# Fitting an antibody to a putative tail fiber protein

The surface this antibody covers on its target, a putative tail fiber protein, is mostly loops, with a few strand residues among them. It is rich in serine and threonine, dotted with charged and aromatic side chains, and offers exposed backbone for hydrogen bonding.

Target sequence: MPNKQWGYCSSRTATFPIPFPTAALFIVAVPKTTSTSATATGAEYLGTTSVNLYLHGTSGWYFVGGH

Starting antibody Fv: VH: EVQLQQSGPELEKPGASVKISCMASGYTFTDYPMNWVKQSNGKSLEWIGNILPGDDEARYNQKFKDKATLTVDKSSSTAYMQLKSLTSEDSAVYYCARDDDEYGYDYAMAYWGQGTSVTVSS VL: DIVMTQSPATLSVTPGDRVSLSCRASQSVGKYLHWYQQKSHESPRLLIKYNKRHNIPSRFSGSGSGSDFTLSINSVEPEDVGVYYCQNDLDLPYTFGSGTKLEIK

Structure prediction before any mutation:
């Protein structure tokens, strides 16, 4: 049912509101900071229920797509 | 050379407050999260929280949310931790520690202050 | 909170011994584990992050993933005396193990 989801994450593990039935295909995330050096972000282990984010020691927002 | 210099030992009575400082040098203070860690009786280590100085927004271990307040002064490159309503359970050594940021995508604490001993007596 | 359990609590060895220190997490932390060394009257020192050495002698190595991790010392030297802590950085709060004290008998 969901093709695109979004959320706020205050920890490394971002758990999606609704699990994707088959696969998650893309993820983008933005750290909640005004620091100009907080440009290094990362994502790994993108799965159907969650992703692990690096947000430079801050909280942030993510947008994830899948099917 | 990264250095974290903490304020000296504190001896306080129950119910008082204390504010510990951690002066940073050798790097851009606003670029790295600063952590605070409690060590009780020379063994137990507990993460209290961290703060990214450029952002002034702290994240806390829920256990310490009502005990500790993390702040920074960017102009002096100094991080602060205030402990309120002191009890004997707050007697410990407190460390500031900087994350190892680089390109590992980790929050490992690579640089530590020398520690500040807080003793709460009746 | 993720509980980090270290064993043994104390390890008495002879210089030259090969030793292994165990760290177990109460739930999977993936790769997200670090090791620290604390010598008497000193601050903790980062040894290993994500099983990679951090400016330390090659006799130290980290292994494991998920919930079971090992810090190994190929040939213990007298300067290695201290307490070793594991710590996960998966999710908040970050938590430390209770430590393993390494001593020379």
């Amino acid at each position: 049912m969901p093709n695109k989801q979004w959320g706020y994450c205050s920890s490394r593990t971002a758990t999606f509101p609704i699990p994707f039935p088959t696969a998650a295909l893309f993820i983008v995330a933005v750290p909640k900071t005004t620091s100009t050096s907080a440009t290094a972000t990362g994502a790994e282990y993108l799965g159907t229920t969650s992703v692990n984010l690096y947000l430079h020691g801050t909280s942030g927002w993510y947008f994830v797509g899948g099917h | 050379e990264v250095q974290l210099q903490q304020s000296g030992p504190e001896l306080e009575k129950p119910g008082a407050s204390v504010k510990i400082s951690c002066m940073a040098s050798g790097y851009t203070f606003t670029d790295y999260p600063m952590n605070w860690v409690k060590q009780s009786n020379g063994k137990s280590l507990e993460w209290i929280g961290n703060i990214l100085p450029g952002d002034d927004e702290a994240r806390y271990n829920q256990k310490f949310k009502d005990k500790a307040t993390l702040t920074v002064d960017k102009s002096s490159s100094t991080a602060y931790m205030q402990l309120k309503s002191l009890t004997s359970e707050d007697s410990a050594v407190y460390y500031c520690a900087r994350d190892d940021d680089e390109y590992g995508y980790d929050y490992a604490m690579a640089y530590w202050g020398q520690g500040t001993s807080v003793t709460v007596s009746s | 909170d993720i509980v980090m359990t270290q064993s043994p609590a104390t390890l008495s060895v002879t210089p030259g011994d090969r030793v292994s220190l165990s760290c177990r997490a109460s739930q999977s932390v993936g790769k997200y584990l670090h090791w620290y060394q604390q010598k008497s009257h000193e601050s903790p020192r980062l040894l290993i992050k994500y099983n990679k050495r951090h400016n330390i002698p090659s006799r130290f190595s980290g292994s494991g993933s998920g919930s079971d991790f090992t810090l190994s010392i190929n040939s213990v030297e007298p300067e290695d005396v201290g307490v070793y802590y594991c710590q996960n950085d998966l999710d908040l709060p970050y938590t430390f193990g209770s430590g393993t004290k390494l001593e020379i008998k």

Every structure and outcome here is a model's prediction, untested in the lab. Antibody residues are marked HC (heavy chain) or LC (light chain) and numbered sequentially along each chain; unmarked residues belong to the target. Each candidate is built from and compared with the parent, the best design so far.

## Candidate 1

HC Arg59 to Leu replaces a hydrogen-bond donor to the Ser10 and Gly57 backbone. LC Asp89 to Glu and LC Leu90 to His alter residues whose backbones hold Arg12, with which the aspartate also forms a salt bridge.

The calculation strongly disfavors the set and finds no reliable pose. Disturbing the site around Arg12 is one possible cause.

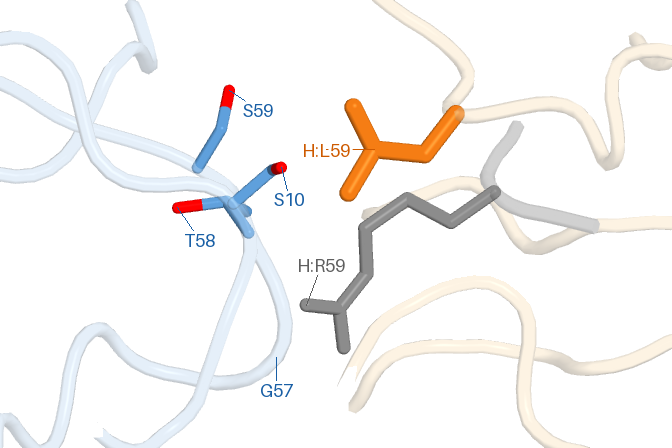
HC Arg59 to Leu near Ser10, Gly57 and Thr58, with the old side chain gray, the new orange and target residues blue. Throughout, dashed lines are the polar contacts of just the one model drawn; a bond that most other predictions lack is treated as absent in the text.

## Candidate 2

HC Glu57 to Trp removes a salt bridge to Lys32, while HC Asp101 to Met and HC Asp106 to Trp replace residues that graze Tyr54.

By the model, binding is far less likely. No dependable pose emerges, perhaps because the bulkier groups crowd the loops.

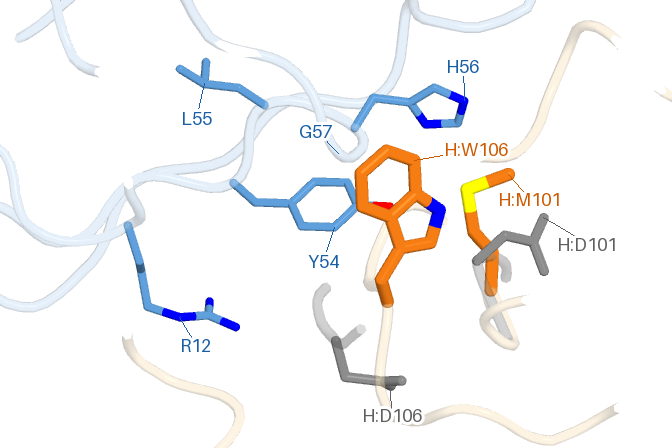
HC Asp106 to Trp and HC Asp101 to Met, overlaid on the parent's pose near Arg12 and Tyr54.

## Candidate 3

LC Asp91 to Asn neutralizes a side chain that hydrogen-bonds to Ser11, Thr13 and the backbone of Arg12 and Thr13.

The calculation favors it, making this the parent. The similarly shaped amide keeps those bonds, and farther off HC Asp55 gains bonds to Thr33 and Thr34. The charge seems dispensable, though the local contacts do not explain the gain.

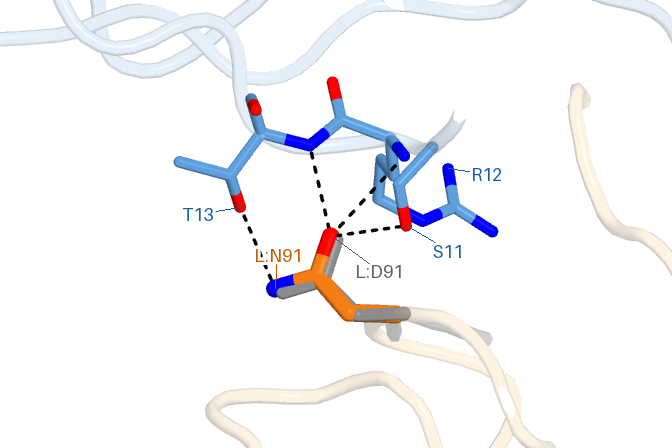
LC Asp91 to Asn beside Ser11, Arg12 and Thr13.

## Candidate 4

HC Asp55 to Ser shortens the partner of Thr33 and Thr34. LC Tyr32 to Ile removes a ring lying against Arg12, Tyr45 and Asn52, and LC Tyr50 to Met removes a hydrogen bond to Arg12.

The modelled interface deteriorates sharply, leaving no trustworthy pose. Arg12 may need its tyrosine neighbors.

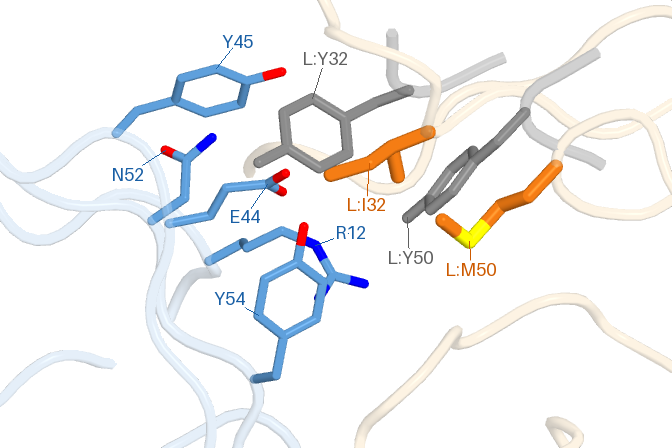
LC Tyr32 to Ile and LC Tyr50 to Met near Arg12, Glu44 and Asn52.

## Candidate 5

HC Pro33 to Leu alters a contact with Gly57, and HC Leu52 to Phe one with His56 and Thr58. LC Gly30 to Tyr fills a position with no lasting contact.

The modelled interface improves, and all three carry forward. HC Leu33 still meets Gly57, HC Phe52 extends to Ser35, Ser37 and Ala38, and LC Tyr30 rests against Tyr45 and Asn52. The rings plausibly cover enough new surface to outweigh HC Asp55 releasing Thr34, but no change is tested alone.

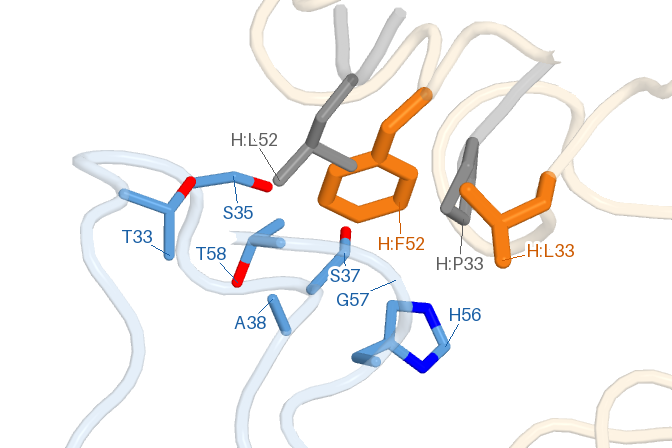
HC Leu52 to Phe and HC Pro33 to Leu near Ser37, His56, Gly57 and Thr58.

## Candidate 6

HC Asp31 to Tyr replaces a hydrogen-bond partner of Ser37. HC Tyr105 to Pro removes a ring from Ala40, Thr41 and Tyr54, and HC Tyr107 to Phe drops the hydroxyl bonded to the Gly57 backbone.

This candidate is strongly disfavored by the calculation. The side-chain bonds to Ser37 and Gly57 vanish, along with the ring's contacts with Ala40 and Thr41. New backbone bonds to Arg12 and Tyr54 apparently cannot compensate.

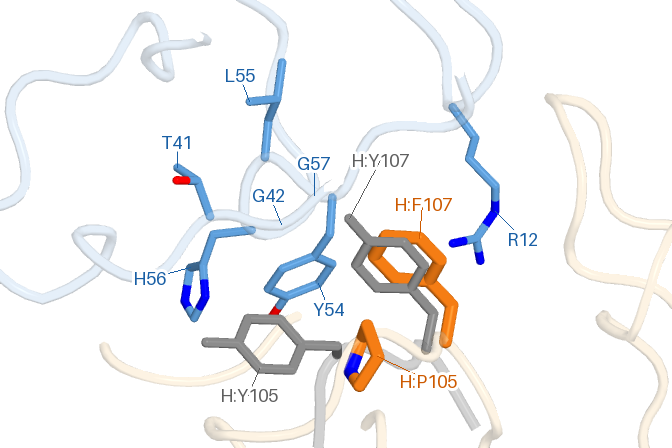
HC Tyr107 to Phe and HC Tyr105 to Pro near Arg12, Thr41, Tyr54 and Gly57.

## Candidate 7

HC Asp55 to Asn and LC Tyr50 to Arg alter hydrogen-bond partners of Thr33 and Arg12, respectively. HC Glu102 to Gly removes a side chain skimming Ser37, Ala40, Tyr54 and His56.

The result is less likely to bind, by the model. HC Asn55 shifts to the Lys32 backbone. LC Arg50 pairs with Glu44 but sits near Arg12, where repulsion may cancel the benefit.

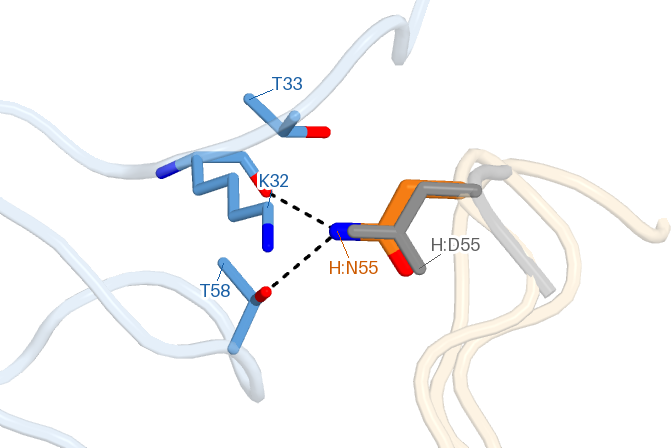
HC Asp55 to Asn near Lys32 and Thr33, with the parent overlaid on the new pose.

## Candidate 8

HC Tyr105 to Pro and HC Tyr107 to Phe again alter the rings against Tyr54. LC Asn91 to Gln lengthens the amide bonded to Ser11 and Thr13.

Predicted binding becomes far less likely, and the antibody cannot be placed reliably. The HC pair shared with candidate 6 is suspect, though the longer amide may contribute.

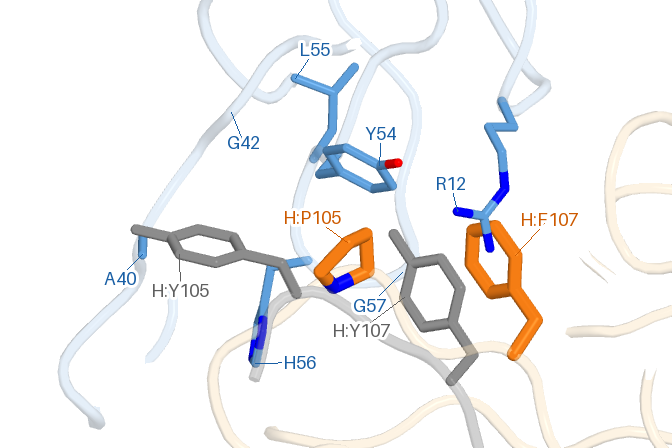
HC Tyr107 to Phe and HC Tyr105 to Pro near Ala40, Tyr54 and Gly57.

## Candidate 9

HC Glu57 to Asn changes a residue that, in this parent, no longer holds Lys32 steadily.

The calculation is essentially indifferent, so the parent stays. The asparagine makes no lasting contact either, which probably explains the tie.

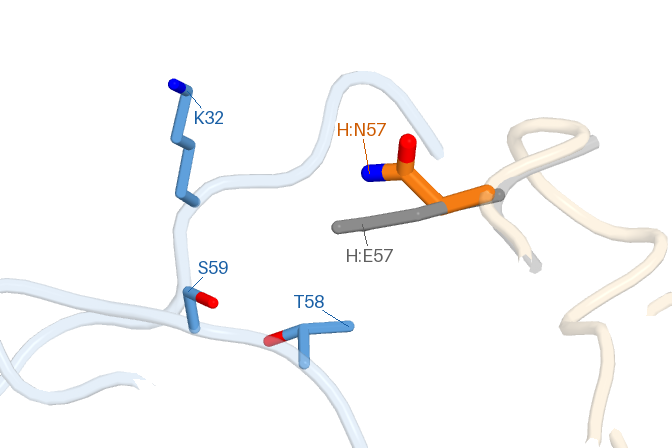
HC Glu57 to Asn near Lys32, Thr58 and Ser59.

## Candidate 10

HC Pro53 to Thr and HC Glu57 to Ser alter residues without stable contacts. HC Glu102 to Gln neutralizes the side chain skimming Ser37, Ala40, Tyr54 and His56.

The trio is favored by the calculation and becomes the parent. HC Gln102 hydrogen-bonds to Thr39 and the backbone of Ser37, Thr39 and Ala40, while nestling against Tyr54 and His56. Unlike a carboxylate, an amide can donate to backbone carbonyls. That is a plausible explanation, although the other changes, which make little or no contact, could help indirectly.

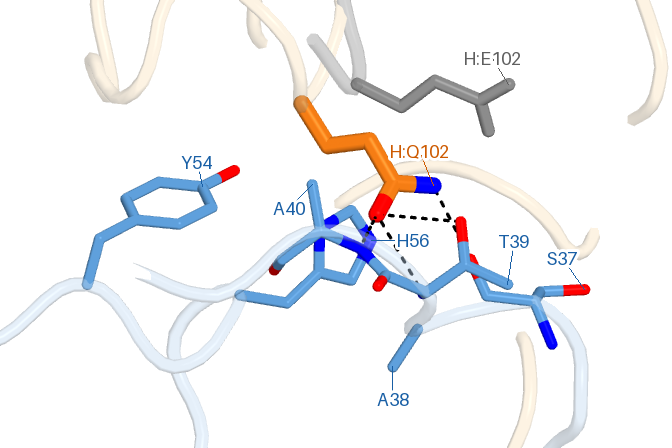
HC Glu102 to Gln among Ser37, Thr39, Ala40, Tyr54 and His56.

## Candidate 11

HC Tyr32 to Val shrinks a residue brushing His56. HC Phe52 to Tyr adds a hydroxyl to the ring over Ser37 and Ala38, and LC Asp89 to Glu lengthens Arg12's salt-bridge partner.

The modelled interface deteriorates badly. LC Glu89 keeps the bridge but loses its backbone bond, HC Tyr52 leaves Ser37 and Ala38, and HC Gln102 loses backbone partners. Both regions may be too snug for larger groups.

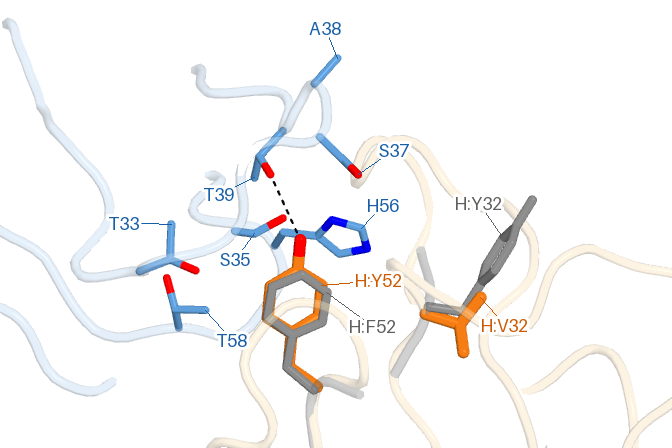
HC Phe52 to Tyr and HC Tyr32 to Val near Ser37, Ala38 and His56.

## Candidate 12

HC Thr30 to Asn alters a residue whose backbone bonds to Ser37. LC Tyr32 to Ala and LC Asp89 to Ile remove a ring and a negative charge beside Arg12.

The model finds binding much less likely and settles on no pose. Stripping away Arg12's partners is a probable cause.

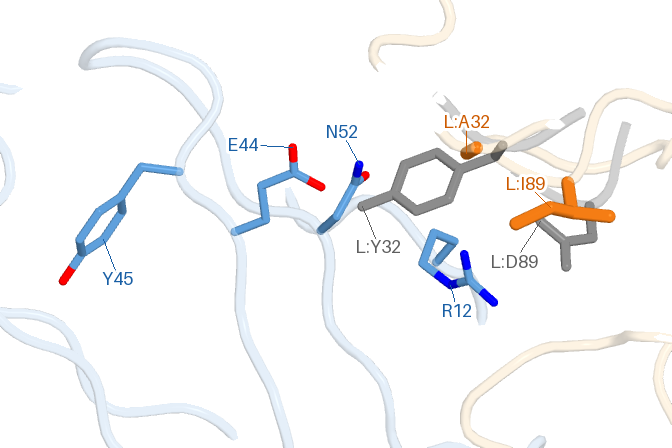
LC Tyr32 to Ala and LC Asp89 to Ile near Arg12, Glu44 and Tyr45.

## Candidate 13

HC Phe52 to Ile replaces the ring spanning Ser37 and His56, and HC Tyr105 to His shrinks the one against Ala40, Thr41 and Tyr54. LC Asn91 to Ser shortens the partner of Ser11 and Thr13.

The calculation heavily disfavors them. All three new residues make only glancing contact, suggesting that they lack the necessary reach.

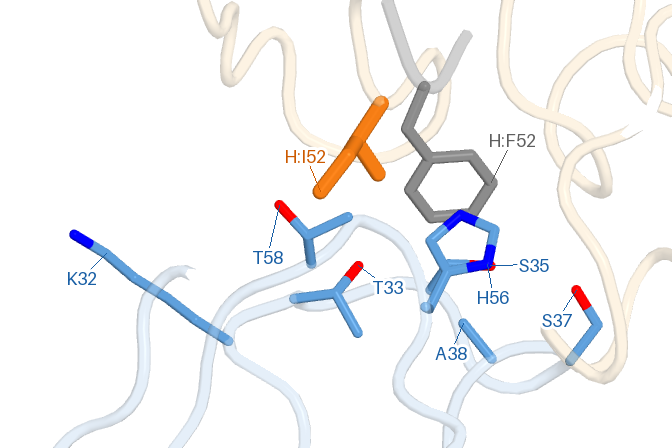
HC Phe52 to Ile near Ser35, Ser37, His56 and Thr58.

## Candidate 14

HC Thr30 to Gly, HC Arg59 to Thr and LC Tyr50 to Asp change residues that hydrogen-bond to Ser37, the Gly57 backbone and Arg12, respectively.

This design is far less likely to bind, by the model. HC Gly30 keeps its backbone bond, but the other bonds disappear. Despite its complementary charge, LC Asp50 seems too short to reach Arg12.

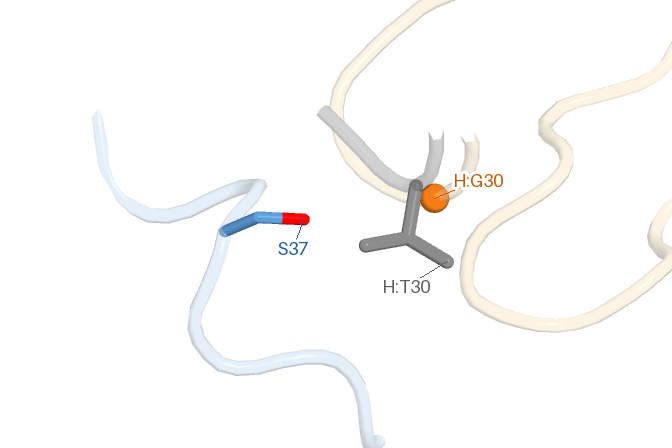
HC Thr30 to Gly beside Ser37.

## Candidate 15

HC Leu33 to Asn puts a polar group where leucine rests on Gly57.

The modelled interface deteriorates, even though the asparagine bonds to the His56 backbone and other contacts appear. The contacts do not explain this; burying an amide may cost more than its bond repays.

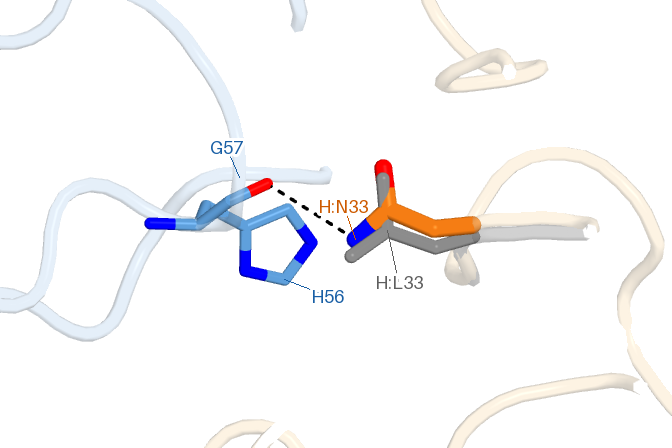
HC Leu33 to Asn beside His56 and Gly57.

## Candidate 16

LC Asn91 to Thr replaces the amide that bonds along Ser11, Arg12 and Thr13.

This alone is strongly disfavored by the calculation. Threonine merely grazes Thr13, and distant HC bonds to Ser37 and Thr39 also go. The amide may help position the whole antibody.

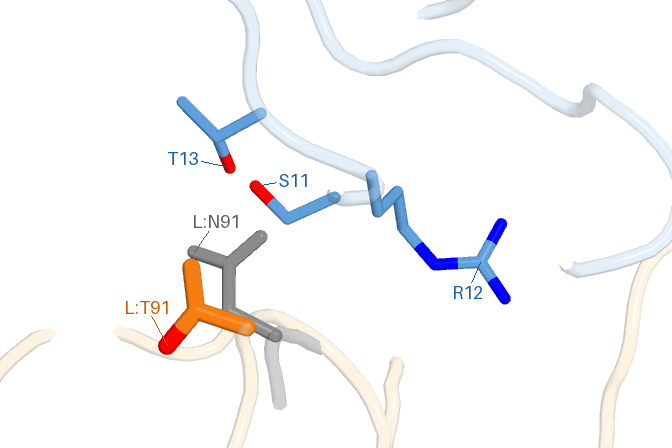
LC Asn91 to Thr beside Ser11, Arg12 and Thr13.

## Candidate 17

HC Tyr107 to Phe and LC Tyr32 to Phe remove hydroxyls bonded to the Gly57 backbone and Glu44, respectively. LC Asn91 to Tyr enlarges the partner of Ser11 and Thr13.

A large deterioration follows in the modelled interface. All three still touch the target but lose their hydrogen bonds, suggesting that ring contact alone is insufficient.

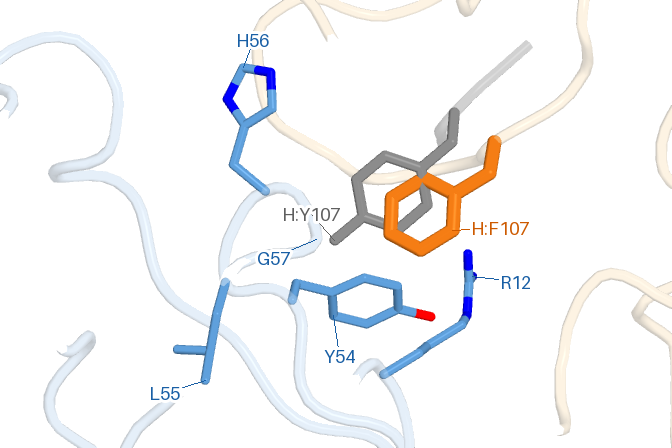
HC Tyr107 to Phe near Arg12, Tyr54, His56 and Gly57.

## Candidate 18

LC Tyr32 to Ile removes the ring that lies against Arg12, Tyr45 and Asn52 and hydrogen-bonds to Glu44.

By the model, binding is far less likely, with no convincing pose. Isoleucine presumably replaces neither the flat face nor the hydroxyl, which could also account for candidate 4.

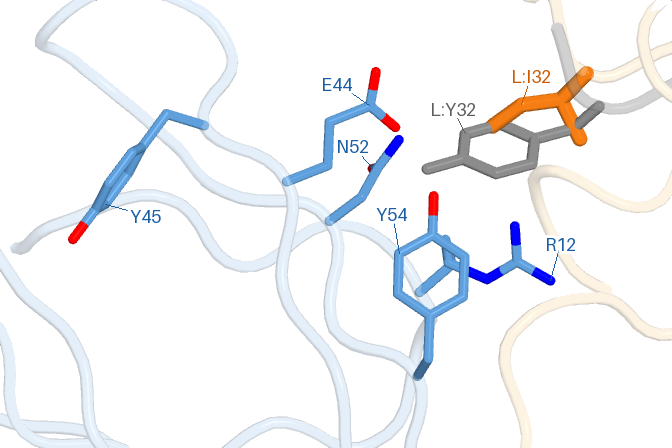
LC Tyr32 to Ile near Arg12, Glu44, Tyr45 and Asn52.

## The resulting design

Candidate 10 is the best overall, strongly favored over the start by the calculation and with a confidently predicted interface. It carries HC Pro33 to Leu, HC Leu52 to Phe, HC Pro53 to Thr, HC Glu57 to Ser, HC Glu102 to Gln, LC Gly30 to Tyr and LC Asp91 to Asn.

Final sequence: VH: EVQLQQSGPELEKPGASVKISCMASGYTFTDYLMNWVKQSNGKSLEWIGNIFTGDDSARYNQKFKDKATLTVDKSSSTAYMQLKSLTSEDSAVYYCARDDDQYGYDYAMAYWGQGTSVTVSS VL: DIVMTQSPATLSVTPGDRVSLSCRASQSVYKYLHWYQQKSHESPRLLIKYNKRHNIPSRFSGSGSGSDFTLSINSVEPEDVGVYYCQNDLNLPYTFGSGTKLEIK

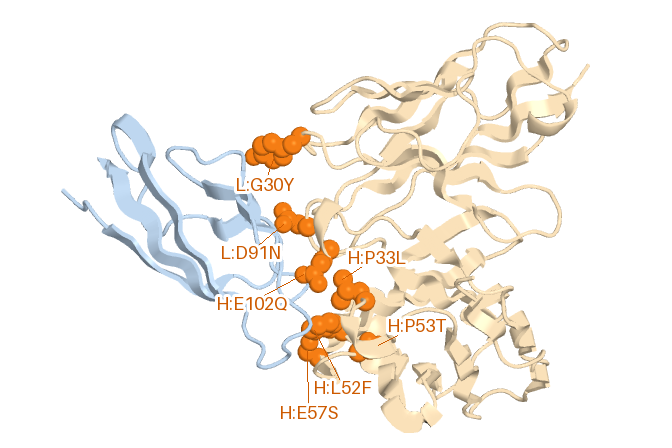
The final complex, with the target pale blue, the antibody pale orange and side chains that differ from the start as orange spheres.

## What this target wants

The predictions favor surrounding Arg12 with the short acid LC Asp89 and the tyrosines LC Tyr32, LC Tyr50 and HC Tyr107. Exposed target backbone suits hydrogen-bond donors: LC Asn91 at Arg12 and Thr13, HC Gln102 along the Ser37–Ala40 loop, and HC Arg59 at Gly57. Broad rings at HC Phe52, HC Tyr105 and LC Tyr30 cover the neighboring surface, with nonpolar HC Leu33 against Gly57.

The evidence is clearest for LC Tyr32, LC Asn91 and HC Leu33, each changed alone, while HC position 57 appears tolerant. Grouped changes more tentatively argue against removing bonded tyrosine hydroxyls, shrinking contact rings, lengthening LC Asp89 or placing a positive charge beside Arg12.